Biochemist: This site on a Nonlabens rhodanese mixes hydrophobic side chains with charges and exposed backbone. How does a nanobody cover the greasy parts while satisfying the polar ones?

The target: MKKLILFISFLSISASIQAQEINELLHQYNRMSVPYITVQTLKMEYDQYIILDTRKKPEYEVSHLPGAIWVGEDFDAKKLNTLRHVIGDNPIVVYCSVGIRSEDYGEKALQAGFKNIFNLYGSIFSWKDAGYSLVDSNDMATERVHVFSKEWEKYLKTGEKVY

The starting nanobody, our first baseline: QVQLQESGGGLVQPGGSLRLSCAASGFTMSLNVMYWVRQAPEKGLEWVSTINKGGTEPSYKESVKGRFTVSRDNAKNTLYLQMNSLKPEDAAQYYCATVTVDSDDFDVAYRGQGTQVTVSS

The predicted pose of the binder on its target:
Amino acid sequence: MKKLILFISFLSISASIQAQEINELLHQYNRMSVPYITVQTLKMEYDQYIILDTRKKPEYEVSHLPGAIWVGEDFDAKKLNTLRHVIGDNPIVVYCSVGIRSEDYGEKALQAGFKNIFNLYGSIFSWKDAGYSLVDSNDMATERVHVFSKEWEKYLKTGEKVY
Amino acid sequence: QVQLQESGGGLVQPGGSLRLSCAASGFTMSLNVMYWVRQAPEKGLEWVSTINKGGTEPSYKESVKGRFTVSRDNAKNTLYLQMNSLKPEDAAQYYCATVTVDSDDFDVAYRGQGTQVTVSS
């Protein structure tokens, strides 16, 4: 009984420390110009969102959130308008590795007049570290995550880190 | 060269059923997530259903959940939408759609010409 309670407390402390590291990183680099959505909220409401991967193509090809549409780092209003016109008007979640590149994309989308754009807090790193599923280009489950660079790998705690 | 062709629409009474089909050609459907969307007169395009590449994880707009069933037959390059307990508010032009990965630039979105579903009281 006591050892089980202590084990649960350790897990809570570890998750708290990870969230604080990413929180500090995002406050350092981001303007908080795009509303966030947590990985837990996205997981619970997954079907409601159009999920856009704003990373480079090799990162997407290693793994991505299931059903995510690759759009790349560079915002293009015509591309996004075409997606809306073809697959509907659901709210949009943008993500990248931790949520820095995706803020830039989401901010440009909001400035161009798009609405209901959310940034995934901690992005694919937090998604993977929450234990949620990723798929490769063949729609097959994978533990691999492209970590962008050696400097950024420390913000991913689980999975198979790939460069 | 990507082509999507919907069929199976028609006129039904409230509570009736229809089965829509979407024939895909010019691409390998099994490599793509597939969508059903609809548009009523003077309304915006509305998402209805999504199904993953393998056909194992369907999802639905809340208002159709439990009444509509999406499925796919990848061997036949065909997507289906079984619509039961149809309501007047389901009357719309129904489209199947996909987003494919272009090797060079970005995902490109495609949609068919649609099939009309009319629910008359």

Structural biologist: The structures and outcomes are all computed, not measured. Numbering is sequential along each chain, with no antibody scheme, and every change is in the binder.

Biochemist: S59 in CDR2 touches target D47, and F106 in CDR3 touches target K79. Would S59Y with F106Y make a stronger or weaker candidate?

Structural biologist: Weaker, by prediction. Y59 adds target Y46 and Y106 hydrogen-bonds to target D76, but binder V99 leaves target L83. Neither change can be blamed alone.

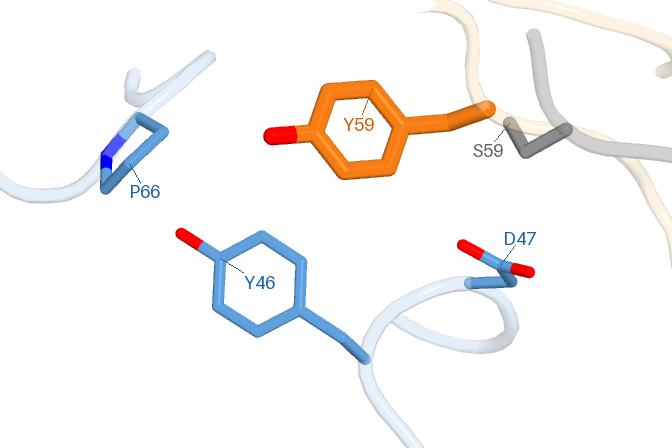
S59Y near target Y46, D47 and P66, with the old side chain gray, the new one orange and target residues blue. Each close-up shows one of several predicted models, with close polar atoms joined by dashes; only those that persist from model to model count as bonds in the text.

Biochemist: D107 in CDR3 rests against target W70. Does D107S improve binding?

Structural biologist: Yes, predicted binding rises sharply, making this the baseline. S107 hydrogen-bonds to the backbone of W70. A small, neutral hydroxyl probably suits this spot better than a carboxylate, which is costly to strip of water.

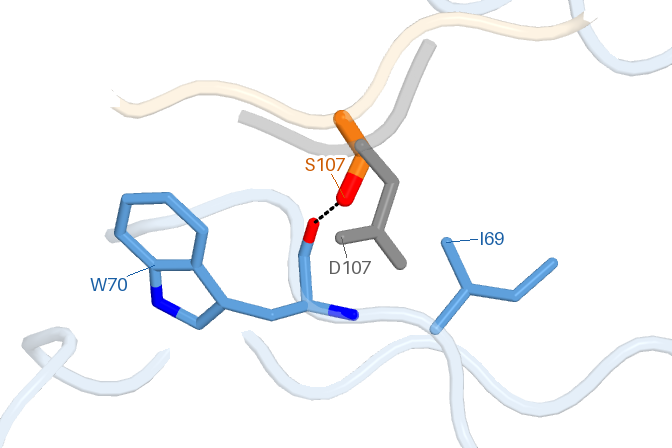
D107S beside target I69 and W70.

Biochemist: S59 touches target D47, while V101 in CDR3 grazes target K57. Does S59M with V101S weaken or strengthen association?

Structural biologist: It weakens the modelled association. M59 adds target Y46, S101 still grazes K57, and binder K65 gains a salt bridge to D47. These contacts don't explain the loss.

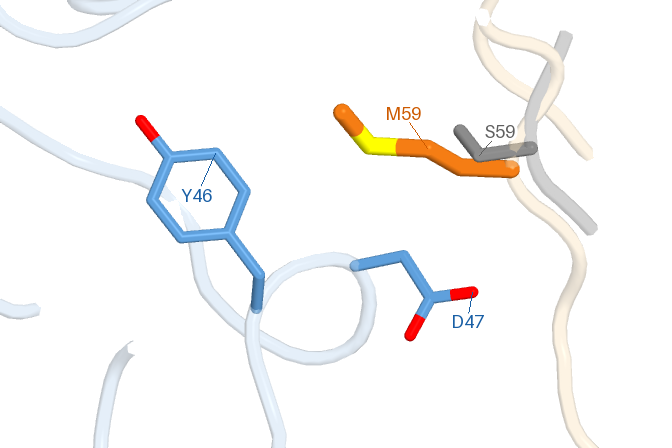
S59M beside target Y46 and D47.

Biochemist: A109 in CDR3 sits against target L83 and V86. Where does A109L land relative to the baseline?

Structural biologist: Far below it, as computed. L109 meets target H85 and V86, the binder shifts, and its Y35 and V37 leave target I87. Leucine may be too bulky here.

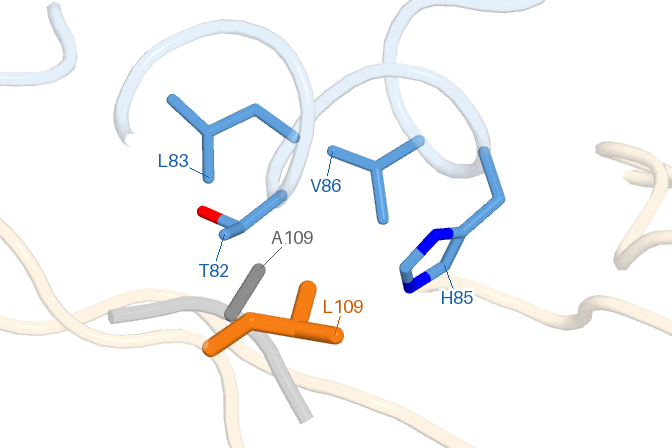
A109L among target T82, L83, H85 and V86.

Biochemist: T98 in CDR3 has no lasting target contact. Does the T98K variant hold on more tightly?

Structural biologist: Seemingly not; its predicted grip loosens greatly. K98 finds no steady partner either, yet binder Y35 and V37 lose target I87. The effect may be indirect, through loop shape.

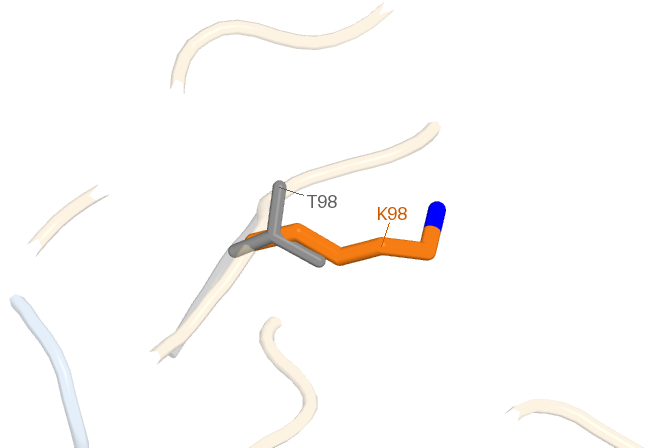
T98K, with no target residue close enough to draw.

Biochemist: L31 in CDR1 lacks a steady contact, and A109 touches target L83 and V86. Is L31K with A109S a stronger or weaker candidate?

Structural biologist: Stronger in the predictions, so both join the baseline. K31 makes no steady contact, while S109, in a shifted pose, hydrogen-bonds to the backbone of target T82 and H85. Serine plausibly satisfies those polar groups with little added bulk, though its effect isn't isolated.

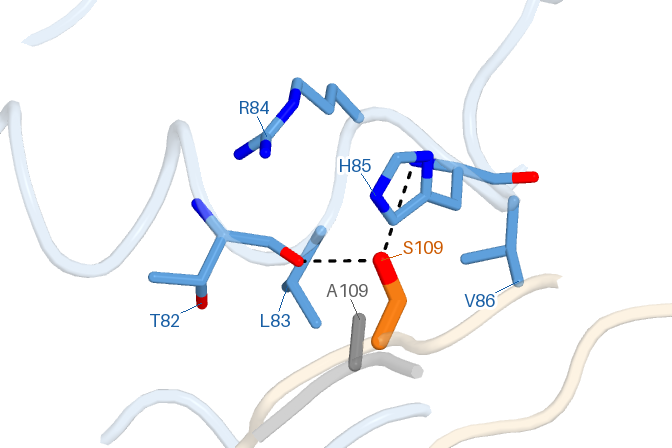
A109S among target T82, L83, R84, H85 and V86.

Biochemist: D105 in CDR3 now forms a salt bridge with target K57 and touches target W70. Does D105G improve binding?

Structural biologist: No, predicted binding is much worse. Glycine only brushes those residues. Losing the charge pair probably matters, and the loop may also become floppier.

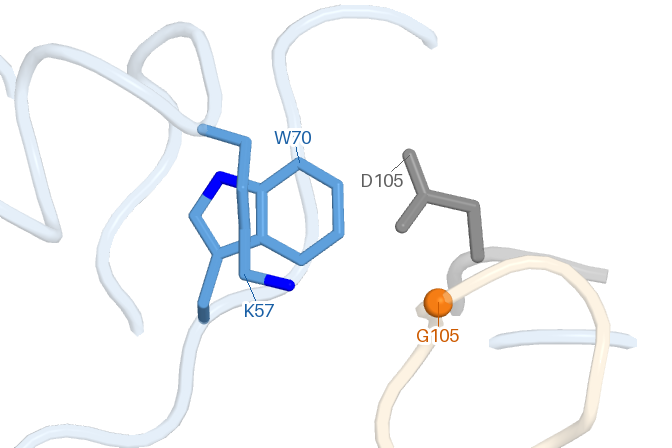
D105G beside target K57 and W70.

Biochemist: N52 in CDR2 just skims target D139. Does N52T weaken or strengthen association?

Structural biologist: It weakens it greatly in the model. T52 skims D139 too, so the contacts offer no explanation.

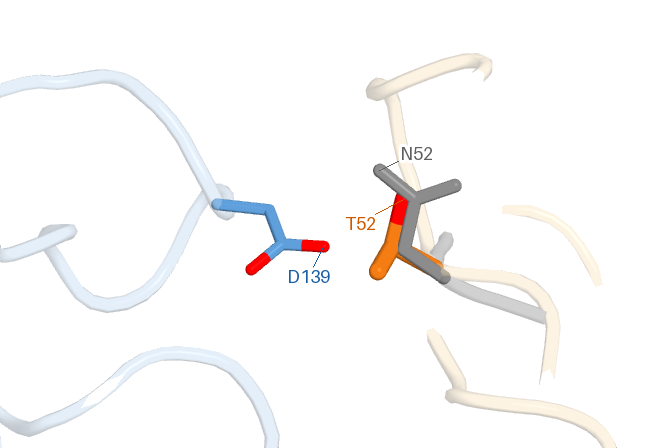
N52T near target D139.

Biochemist: K53 in CDR2 hydrogen-bonds to target S137 and D139, and S109 to target T82 and H85. Where does K53Y with S109L land?

Structural biologist: Far below the baseline, by prediction. The binder repositions, with Y53 bonding to target G67 and D139, while L109 loses serine's hydrogen bonds. That fits the earlier leucine result, though Y53 may contribute.

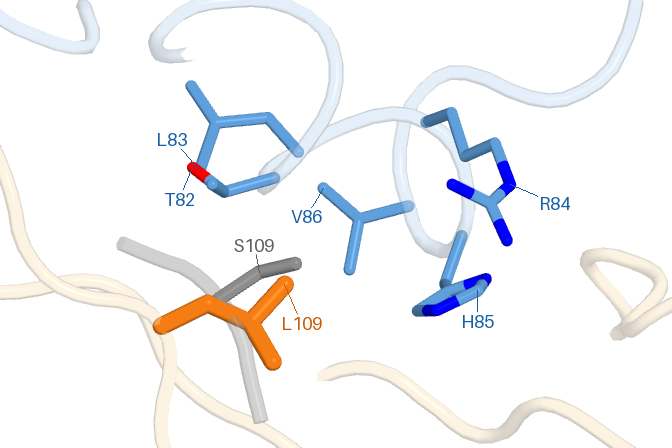
S109L among target T82, L83, R84, H85 and V86.

Biochemist: In CDR3, A97 grazes target H85 and V86, F106 touches target K79, and S107 bonds to target W70 and T82. Do A97Y, F106T and S107L together tighten the hold?

Structural biologist: Seemingly not; the predicted hold is far looser. No reliable binding arrangement emerges, so new contacts can't be read. Crowding by tyrosine or leucine is one possibility.

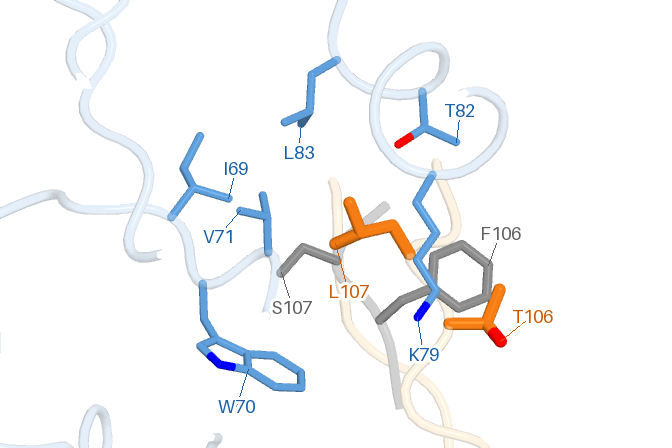
S107L and F106T near target I69, W70, V71, K79, T82 and L83.

Biochemist: From those same F106 and S107 contacts, would F106N with S107G be stronger or weaker?

Structural biologist: Much weaker, as modelled. N106 still touches target K79 and G107 keeps the backbone bond to target T82, but the bond to target W70 disappears. The missing hydroxyl, the missing aromatic ring or both could be responsible.

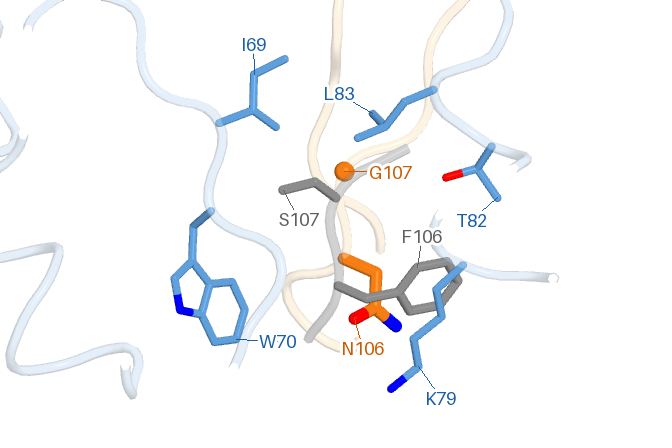
S107G and F106N near target I69, W70, K79, T82 and L83.

Biochemist: K53 bonds to target S137 and D139, and F106 leans on target K79. Does K53A with F106M bind better?

Structural biologist: No, computed binding falls steeply. A53 keeps D139 but loses S137, M106 stays against K79, and the pose moves. Perhaps a flat ring suits the target lysine's hydrocarbon stretch better than flexible methionine, but the changes aren't separated.

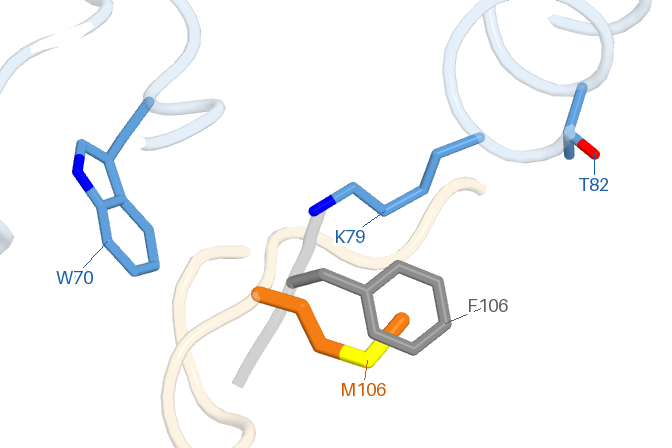
F106M near target W70, K79 and T82.

Biochemist: S109 bonds to the backbone of target T82 and H85. Does S109F weaken or strengthen association?

Structural biologist: It severely weakens the predicted association, and the binder can't be placed with confidence. Phenylalanine lacks the hydroxyl and probably doesn't fit.

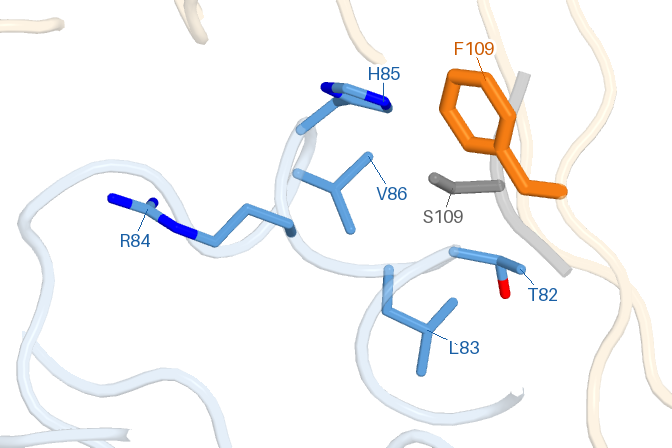
S109F among target T82, L83, R84, H85 and V86.

Biochemist: V101 brushes target K57 and W70, while D105 pairs with that lysine. Where does V101L with D105G land?

Structural biologist: Far below the baseline in the predictions. L101 settles against target Y60 and W70, but the salt bridge is gone. Extra hydrophobic contact apparently can't rescue D105G.

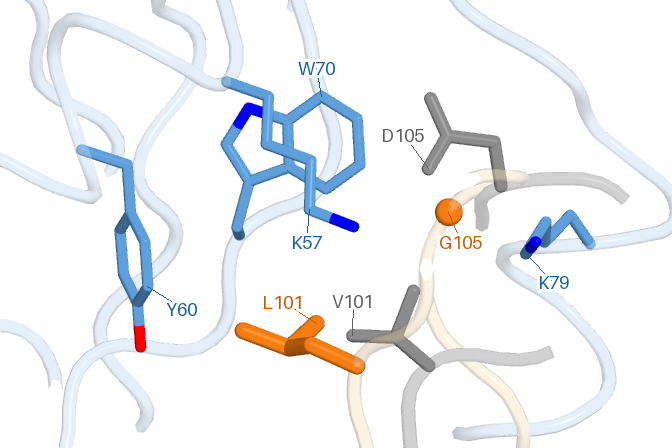
V101L and D105G near target K57, Y60, W70 and K79.

Biochemist: Y35 in CDR1 lies against target V86. Does the Y35I variant hold on more tightly?

Structural biologist: Seemingly not; its modelled grip is much looser. I35 still touches V86, but the binder shifts and its D105 loses target K57 and W70. Tyrosine may help set the orientation of the whole interface.

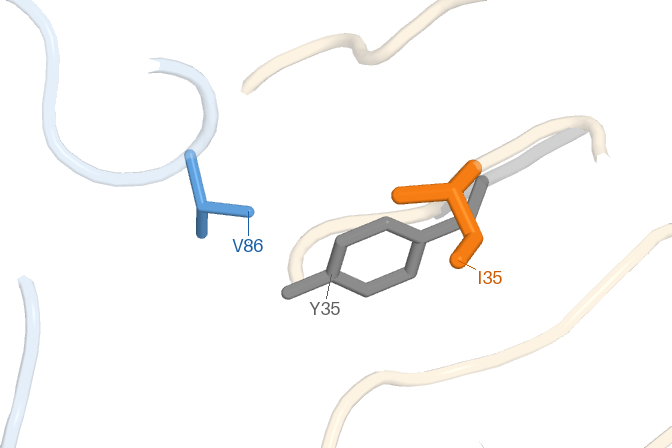
Y35I near target V86, with the old binder laid onto the new pose.

Biochemist: With Y35 on target V86 and N52 skimming target D139, would Y35W plus N52P be stronger or weaker?

Structural biologist: Far weaker, by prediction. W35 adds target I69 and P52 presses against D139, while binder S59 leaves target D47. The larger ring or proline's constrained backbone might disturb the fit.

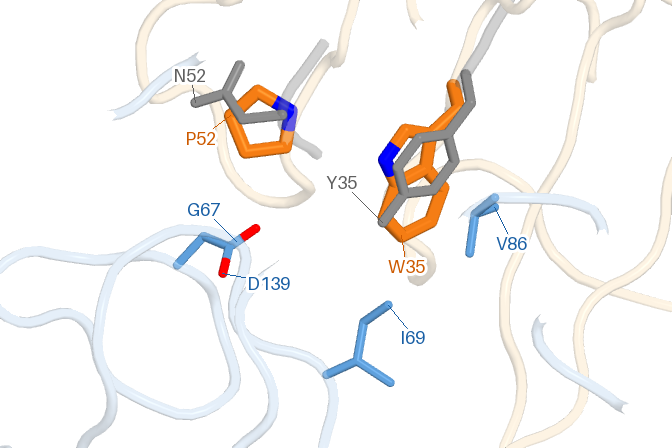
Y35W and N52P near target G67, I69, V86 and D139.

Biochemist: V33 in CDR1 has no stable contact, K53 bonds to target S137 and D139, and F106 touches target K79. Do V33T, K53H and F106Y improve binding?

Structural biologist: Yes, predicted binding goes up, and all three are kept. T33 has no steady partner, H53 rests on D139 without lysine's hydrogen bonds, and Y106 stays on K79. The contacts don't explain the gain, and F106Y also appears in a weaker variant, so no single change earns the credit.

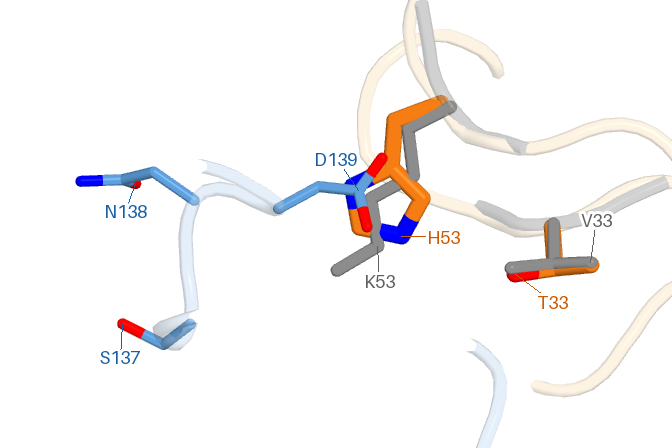
K53H and V33T with target S137, N138 and D139.

Biochemist: Which design is best overall?

Structural biologist: That last variant, carrying L31K, V33T, K53H, F106Y, D107S and A109S. It ranks far above the start, with a confidently predicted interface.

Its sequence: QVQLQESGGGLVQPGGSLRLSCAASGFTMSKNTMYWVRQAPEKGLEWVSTINHGGTEPSYKESVKGRFTVSRDNAKNTLYLQMNSLKPEDAAQYYCATVTVDSDDYSVSYRGQGTQVTVSS

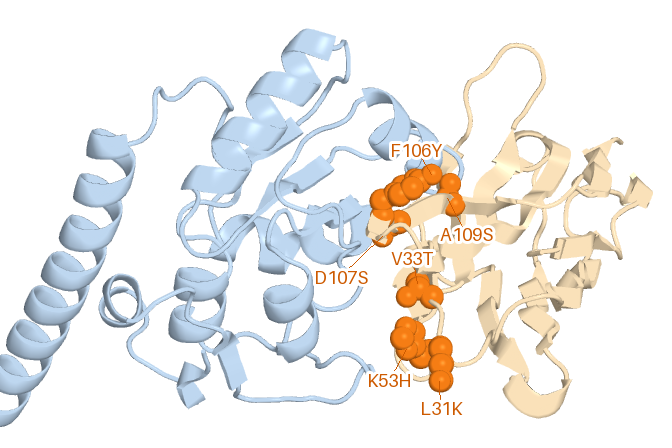
The final complex, with the target pale blue, the binder pale orange and side chains that differ from the start as orange spheres.

Biochemist: So what does this target want from a binder?

Structural biologist: The predictions favor small hydroxyl side chains facing the target's backbone: binder S107 at target W70, and binder S109 at target T82 and H85. They favor an acid at binder 105 opposite target K57, tyrosine at 35 against target V86, asparagine at 52 beside target D139, and probably an aromatic ring at 106 along target K79. In the final model, binder V99 covers target I69, L83 and V86, and framework L45, W47 and K61 engage target D89, though no variant tests those positions.

They disfavor bulk at binder 109, aspartate at 107, glycine at 105 and lysine at 98. Larger side chains that merely add contact, as at 59 or 101, bring no predicted gain in the combinations tried.